# A nanobody against a bacterial DUF2835 domain

A tryptophan on one strand of the target, a bacterial DUF2835 domain-containing protein, meets all three CDR loops of the starting nanobody. All structures and binding changes here come from computer modelling, and none is measured.

Target: MELYFKLTLSYQDFLPYYQGLADKVEVRESQGRILWINGRHFRRFLTENGIHGQFKLVLDDKGQFVSLERL

Starting nanobody: QVQLQESGGGLVQAGDSLRLSCAASGRISSNYPMGWFRQAPGKEREFVAASLLSTYYADSVKGRFTISRNNAKNTVYLQMNSLKPEDTAVYYCVAADNPDVILVRRESGYAYWGQGTQVTVSS

Folding the sequences together gives this model.
Amino acid sequence: MELYFKLTLSYQDFLPYYQGLADKVEVRESQGRILWINGRHFRRFLTENGIHGQFKLVLDDKGQFVSLERL
Amino acid sequence: QVQLQESGGGLVQAGDSLRLSCAASGRISSNYPMGWFRQAPGKEREFVAASLLSTYYADSVKGRFTISRNNAKNTVYLQMNSLKPEDTAVYYCVAADNPDVILVRRESGYAYWGQGTQVTVSS
Repeated sequence: MELYFKLTLSYQDFLPYYQGLADKVEVRESQGRILWINGRHFRRFLTENGIHGQFKLVLDDKGQFVSLERL
Repeated sequence: QVQLQESGGGLVQAGDSLRLSCAASGRISSNYPMGWFRQAPGKEREFVAASLLSTYYADSVKGRFTISRNNAKNTVYLQMNSLKPEDTAVYYCVAADNPDVILVRRESGYAYWGQGTQVTVSS
């Protein structure tokens, strides 16, 4: 299953996920479905300007995480 | 493991209120999404409400139902106001096992299911 969404988080907004105080990032994907995604999958996209971009999420047949890529 | 037990169902008149409760046997952390699904006779199960950081509701119950949690009691609640005959269903409490990704409105996102409590709303 391939899911597409846009995410914009400032550096300050992402800090709780990096610090372990928050767990899931909430996103609305392109077909309107709501996802809760473990914030750890966004860490490699973090810059001093936060998290910005359009993303492709791939889930397996059991709905488990396979990959997250910035487009 | 989490075991879920619903209570608070019953027979009520249209316009009445009911409060459903769901007690969990294990520790429920703030990281465990919880929610409610329902199944009317002859219909597929449908999403009602879910709670984690935010709350989400099916369009058919938005504004009438409120999900809430008491982590000290390991309990989640569904306050159902302005009940209608179409709300008649078995209501199931659900919880996720903290996977990396959850489709909030989908049954497949929830690993733990209660046995259900009947709500009947007569006209």

Numbering is sequential along each chain, with no antibody scheme. The tryptophan is target Trp36, and the binder's CDR3 runs beside it, pairing backbone to backbone with target Ile34, Trp36 and Asn38. Each step mutates the parent, meaning the best design so far, and is compared with it.

## CDR2 and the Ile34–Trp36 strand

Step 1 makes Y56N and I102V, and the predicted call is better. In CDR2, Tyr56 hydrogen-bonds to target Glu26 and lies against Ile34 and Trp36, whereas Asn56 only grazes them. In CDR3, Val102 keeps its backbone bond to Trp36 but gives up packing there. Binder Ala50 and Leu53 gain contact with target Trp36 and Ala22, respectively, so the smaller side chains may let the loops resettle. Both mutations enter the parent.

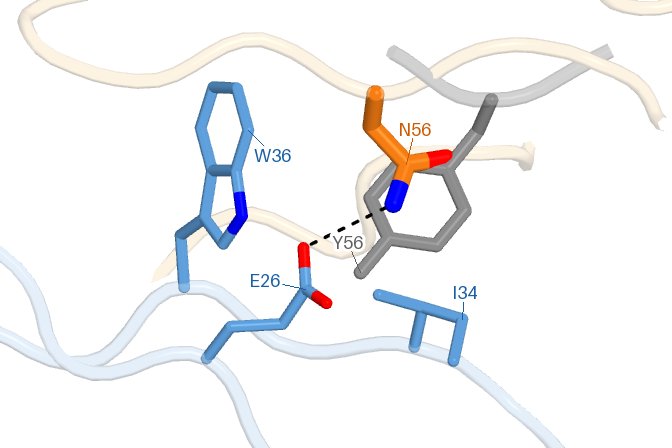
Y56N beside target Glu26, Ile34 and Trp36, with the old side chain gray, the new one orange and target residues blue. These views use one predicted model apiece and draw its polar contacts as dashes; only those that persist from model to model count as bonds in the text.

In step 2, scoring V104L with R105G suggests poorer binding. Leu104 keeps the backbone bond to target Ile34 but loses valine's contact with Leu35, while Gly105 gives up a faint touch on Ile34. Extra bulk or a more flexible backbone could disturb this paired stretch of CDR3.

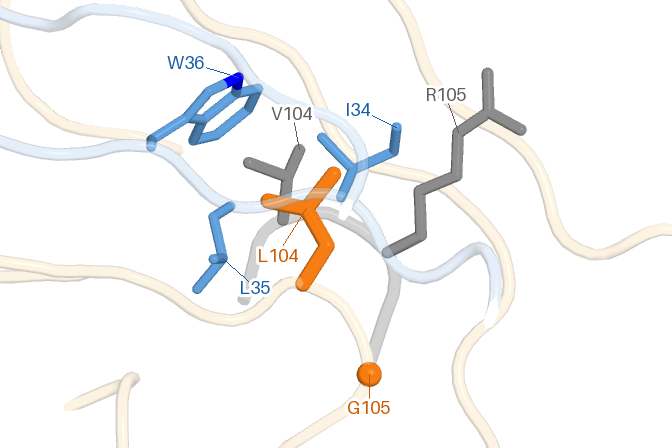
V104L and R105G near target Ile34, Leu35 and Trp36.

Step 3 brings R105Q and R106D, and the modelled hold is neither tighter nor looser. Gln105 hydrogen-bonds to the backbone of target Ile34, and replacing Arg106 removes a positive charge near target Arg33. Both look helpful, but bring no net gain, and the parent stays.

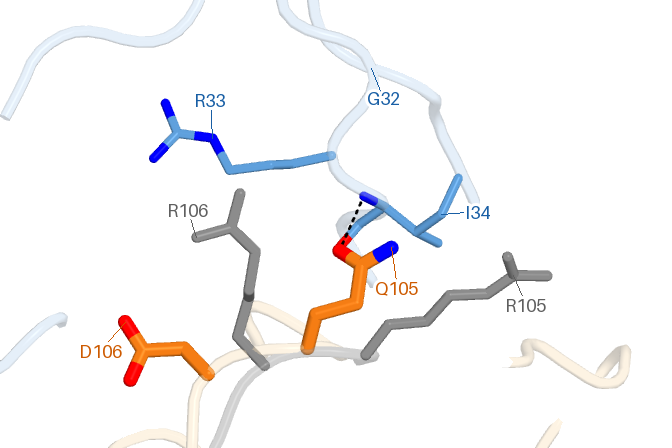
R105Q and R106D near target Arg33 and Ile34.

## The CDR3 tip and its surroundings

For step 4, N98T with D100G, the predicted call is far worse. Binder Asp100 forms a salt bridge with target Arg40, hydrogen-bonds to His41 and pairs with the Asn38 backbone; glycine keeps none of these. Residue 98 trades a bond to target Gly63 for one to Lys24. Losing the acid beside the helix is the likelier cause.

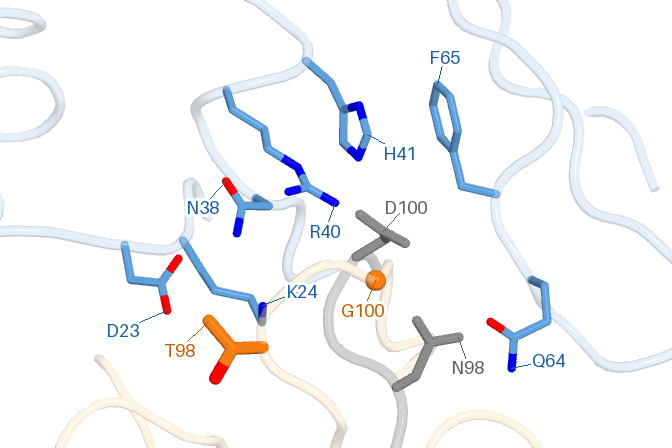
D100G and N98T with target Lys24, Asn38, Arg40 and His41.

Step 5 scores L52M with V104I, suggesting weaker binding. CDR2's Met52 covers target Lys24 and Trp36 as leucine does. Ile104 loses contact with Leu35, and binder Ala50 leaves Trp36. As in step 2, a larger residue 104 may fit poorly, though neither step tests it alone.

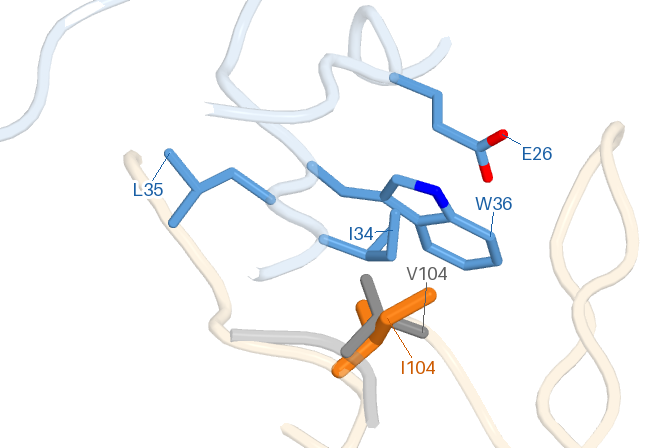
V104I beside target Ile34, Leu35 and Trp36.

Step 6 introduces N56D and V101F, and the expected hold is much looser. Phe101 meets the same hydrophobic target residues as valine, Ile37, Leu59 and Phe65, so its ring adds bulk without new partners. Asp56 barely reaches Ile34 and may be repelled by the target's nearby Glu26.

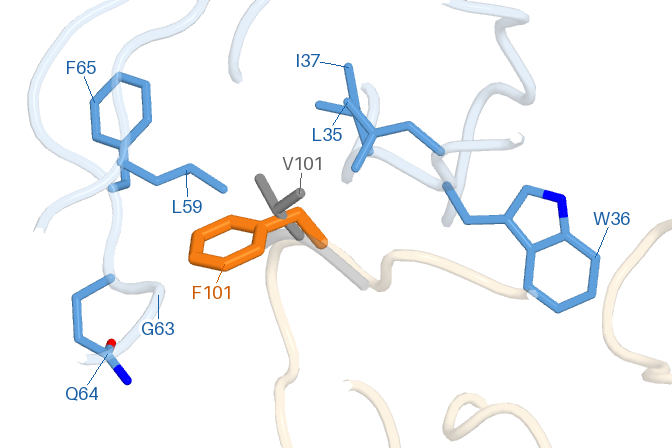
V101F among target Ile37, Leu59 and Phe65.

Step 7 pairs L53F with D100Y, and the predicted call is far worse. In the parent, Leu53 rests on target Ala22 and Asp23, and Asp100 engages Arg40. The mutant cannot be placed reliably on the target, so its contacts offer no explanation.

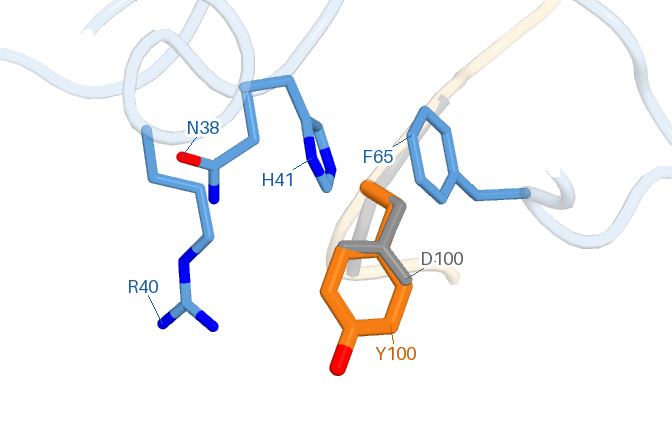
D100Y with target Asn38, Arg40, His41 and Phe65.

## Around Lys24 and Glu26

At step 8, scoring N56H with P99S suggests better binding. His56 hydrogen-bonds to target Glu26 and packs against Ile34 and Trp36, all of which asparagine only brushes. A ring that donates a hydrogen bond plausibly suits this partly acidic, partly hydrophobic patch. Ser99 keeps proline's backbone bond to target Lys24 but drops the one to Asn38, and binder Ser54 regains a bond to Glu26. The pair is carried forward.

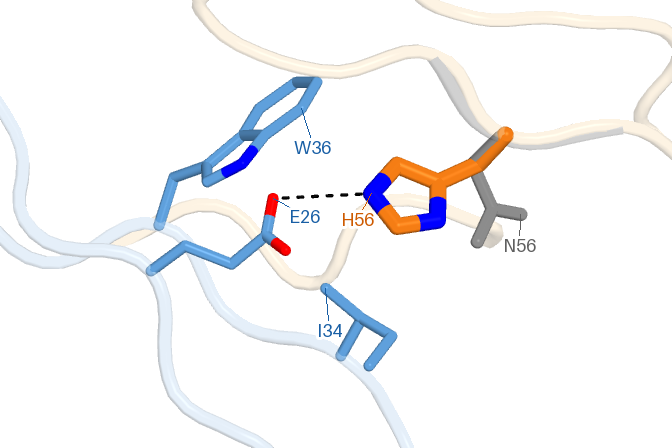
N56H beside target Glu26, Ile34 and Trp36, with the old binder laid onto the new pose.

Step 9 changes CDR2 with L53P and S54I, and the computed hold is much looser. Ile54 touches target Glu26 but cannot replace serine's hydrogen bond. Pro53 loses leucine's slight contact with Tyr17 and Lys24, and its rigid backbone may also distort the loop.

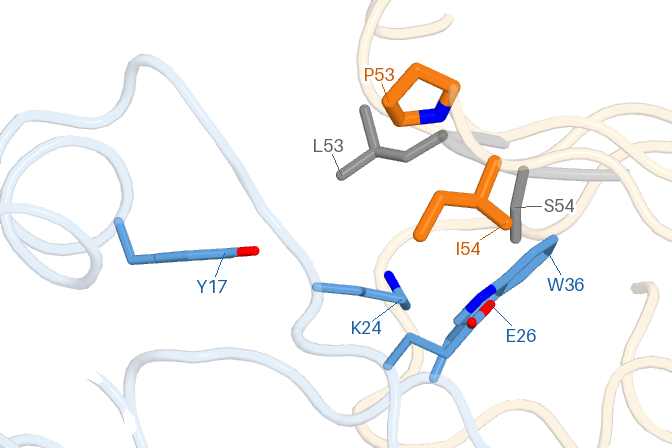
S54I and L53P near target Tyr17, Lys24 and Glu26.

Step 10 tries P33Y and V102L, and the predicted call is far worse. In CDR1, Tyr33 keeps proline's contact with target Trp36 and adds a hydrogen bond to Lys24, while Leu102 contacts Trp36 as valine does. Binder Leu52 loses Lys24, however, and Asp100 loses Phe65. Crowding around the tryptophan is a possible cause.

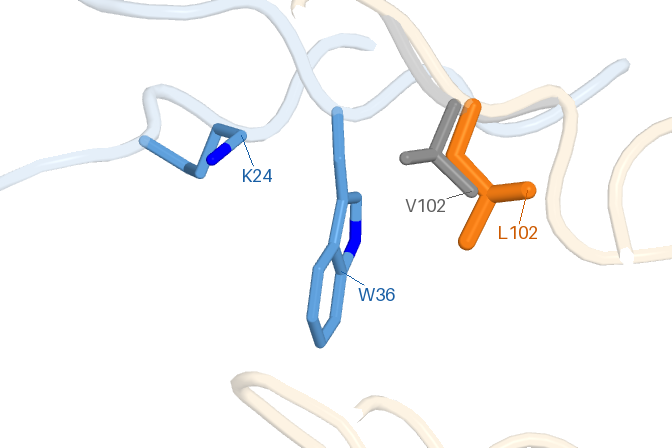
V102L beside target Lys24 and Trp36.

## The Leu35 face and CDR2

In step 11, scoring L103I with V104A suggests much better binding. Leu103 spreads over target Met1, Arg33 and Leu35, whereas Ile103 keeps only Leu35. Ala104 retains the backbone bond to Ile34 and the packing on Ile34 and Trp36. In CDR1, Asn31 gains a bond to the target's Leu21 backbone and Tyr32 meets Asp23, while CDR3's Arg106 no longer sits near Arg33. Strand-favoring isoleucine and compact alanine may together seat the binder better. Both join the parent.

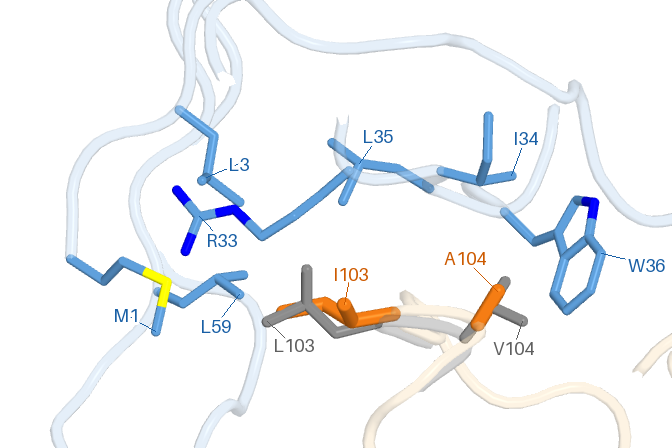
L103I and V104A along target Arg33, Ile34, Leu35 and Trp36.

Step 12 combines L53H and Y110R, and the predicted hold is much looser. The parent's Leu53 lies against target Glu26, and CDR3's Tyr110 skims Trp36. No dependable pose emerges for the mutant, leaving the cause unclear.

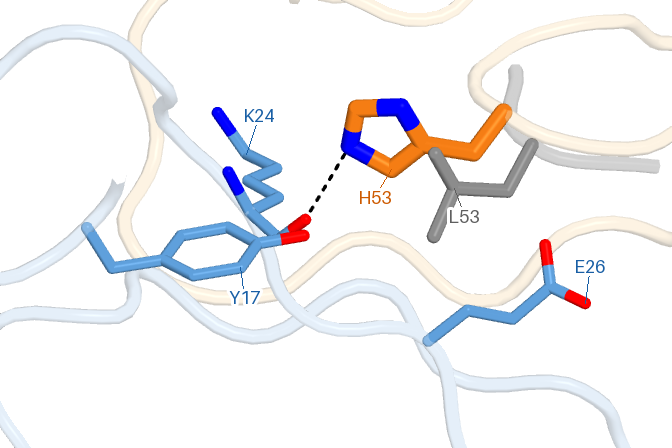
L53H with target Tyr17, Lys24 and Glu26.

For step 13, L53Y with I103N, the computed call is far worse. Tyr53 trades packing on target Glu26 for hydrogen bonds to Tyr17 and the Lys24 backbone. Asn103 still touches Leu35, but sets a polar amide against a hydrocarbon side chain, which is probably costly.

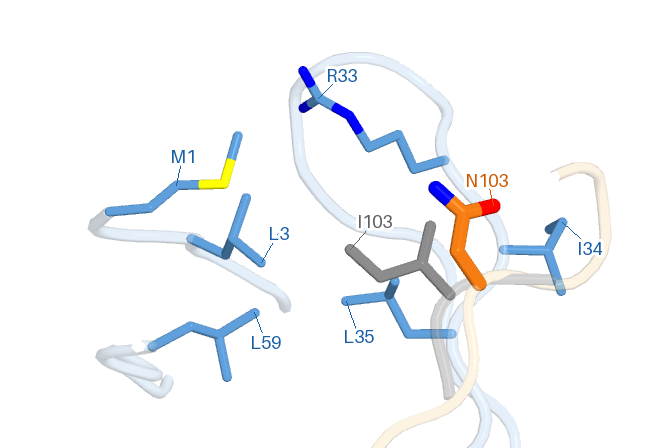
I103N near target Leu3, Leu35 and Leu59.

Step 14 scores L53Y with H56Y, suggesting essentially unchanged binding. Tyr53 again bonds to target Tyr17 and Lys24, now also contacting Glu26. Tyr56 preserves histidine's Glu26 bond and its packing on Ile34 and Trp36. Since Tyr53 is tolerated here, I103N becomes the likelier cause of step 13's loss. The parent is retained.

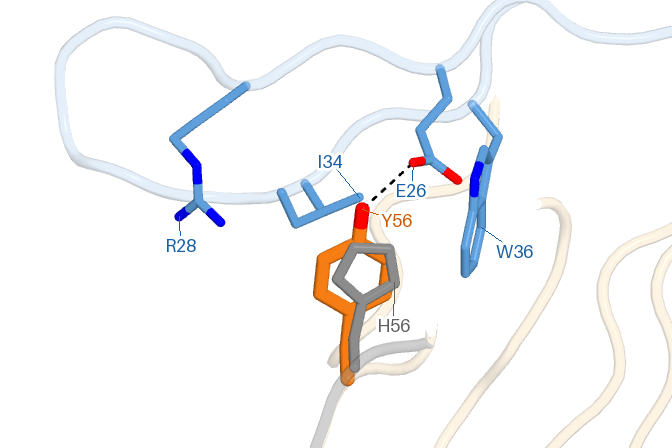
H56Y beside target Glu26, Ile34 and Trp36.

Step 15 makes H56F and I103F, and the modelled hold is much looser. Phe56 keeps the packing but cannot hydrogen-bond to target Glu26. Phe103 reaches beyond Leu35 to Leu3, Arg33 and Leu59, yet binder Tyr32 loses Asp23 and Asn98 loses its backbone bond to Asn38. The larger ring may nudge the binder out of position.

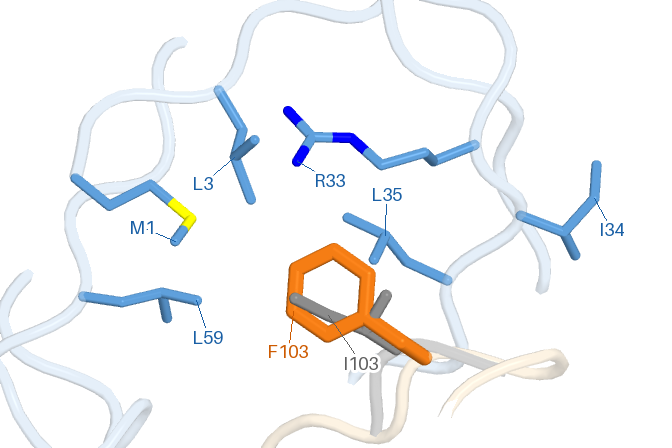
I103F among target Leu3, Arg33, Leu35 and Leu59.

## The Arg40 helix and the neighboring strands

Step 16 introduces D100A and R106I, and the predicted call is far worse. Ala100 loses aspartate's bonds to target Asn38, Arg40 and His41, leaving a backbone bond to Lys24. Arg106 only grazes Met1 and Ile106 makes no lasting contact, so the missing aspartate probably matters more.

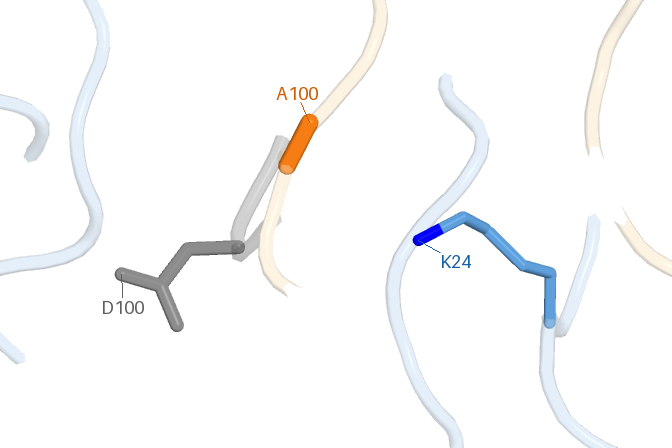
D100A near target Lys24, with the old binder laid onto the new pose.

At step 17, scoring D100E with V101T suggests much poorer binding. Glu100 keeps the charge but loses the same bonds as alanine, implying that side-chain length matters too. Thr101 trades target Phe65 for Ile37 and brings a hydroxyl into a hydrophobic patch.

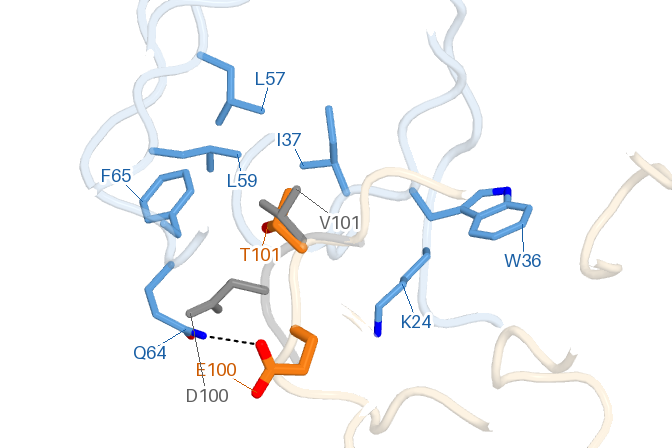
V101T and D100E with target Lys24, Ile37, Leu59 and Phe65.

Step 18 brings H56W and I103H, and the expected hold is much looser. Trp56 keeps the bond to target Glu26 and reaches Arg28, but leaves Trp36. His103 places a polar ring on Leu35, and binder Asn98 again loses its bond to Asn38. Either mutation could be responsible.

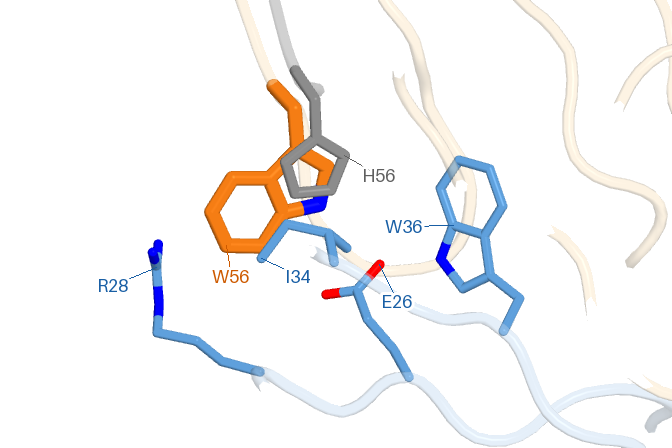
H56W beside target Glu26, Arg28, Ile34 and Trp36.

## The complete interface

The best design is the one from step 11, carrying Y56H, P99S, I102V, L103I and V104A. It is predicted to bind far better than the starting nanobody, with a confidently modelled interface.

Final nanobody: QVQLQESGGGLVQAGDSLRLSCAASGRISSNYPMGWFRQAPGKEREFVAASLLSTHYADSVKGRFTISRNNAKNTVYLQMNSLKPEDTAVYYCVAADNSDVVIARRESGYAYWGQGTQVTVSS

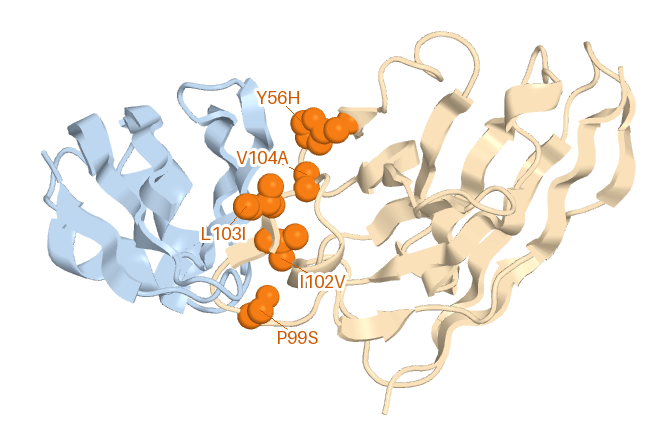
The whole final complex, with the target pale blue, the binder pale orange and side chains that differ from the start as orange spheres.

## What this target wants

The predictions favor a CDR3 that pairs with the backbone of target Ile34, Trp36 and Asn38. They favor aspartate at binder position 100, facing Arg40 and His41; every design replacing it falls sharply, even with glutamate. Compact hydrophobic residues follow it: Val101 against target Leu59 and Phe65, Val102 against Trp36, Ile103 against Leu35 and Ala104 against Ile34 and Trp36.

In CDR2, the predictions favor hydrogen-bond donors toward target Glu26, with serine at 54 and histidine or tyrosine at 56. They disfavor designs with added bulk at 33, 101, 102 or 104, polar or aromatic residues at 103, or an acid at 56. Mutations always come in pairs here, so each single-position preference is an inference, and additional contacts alone do not assure a better prediction.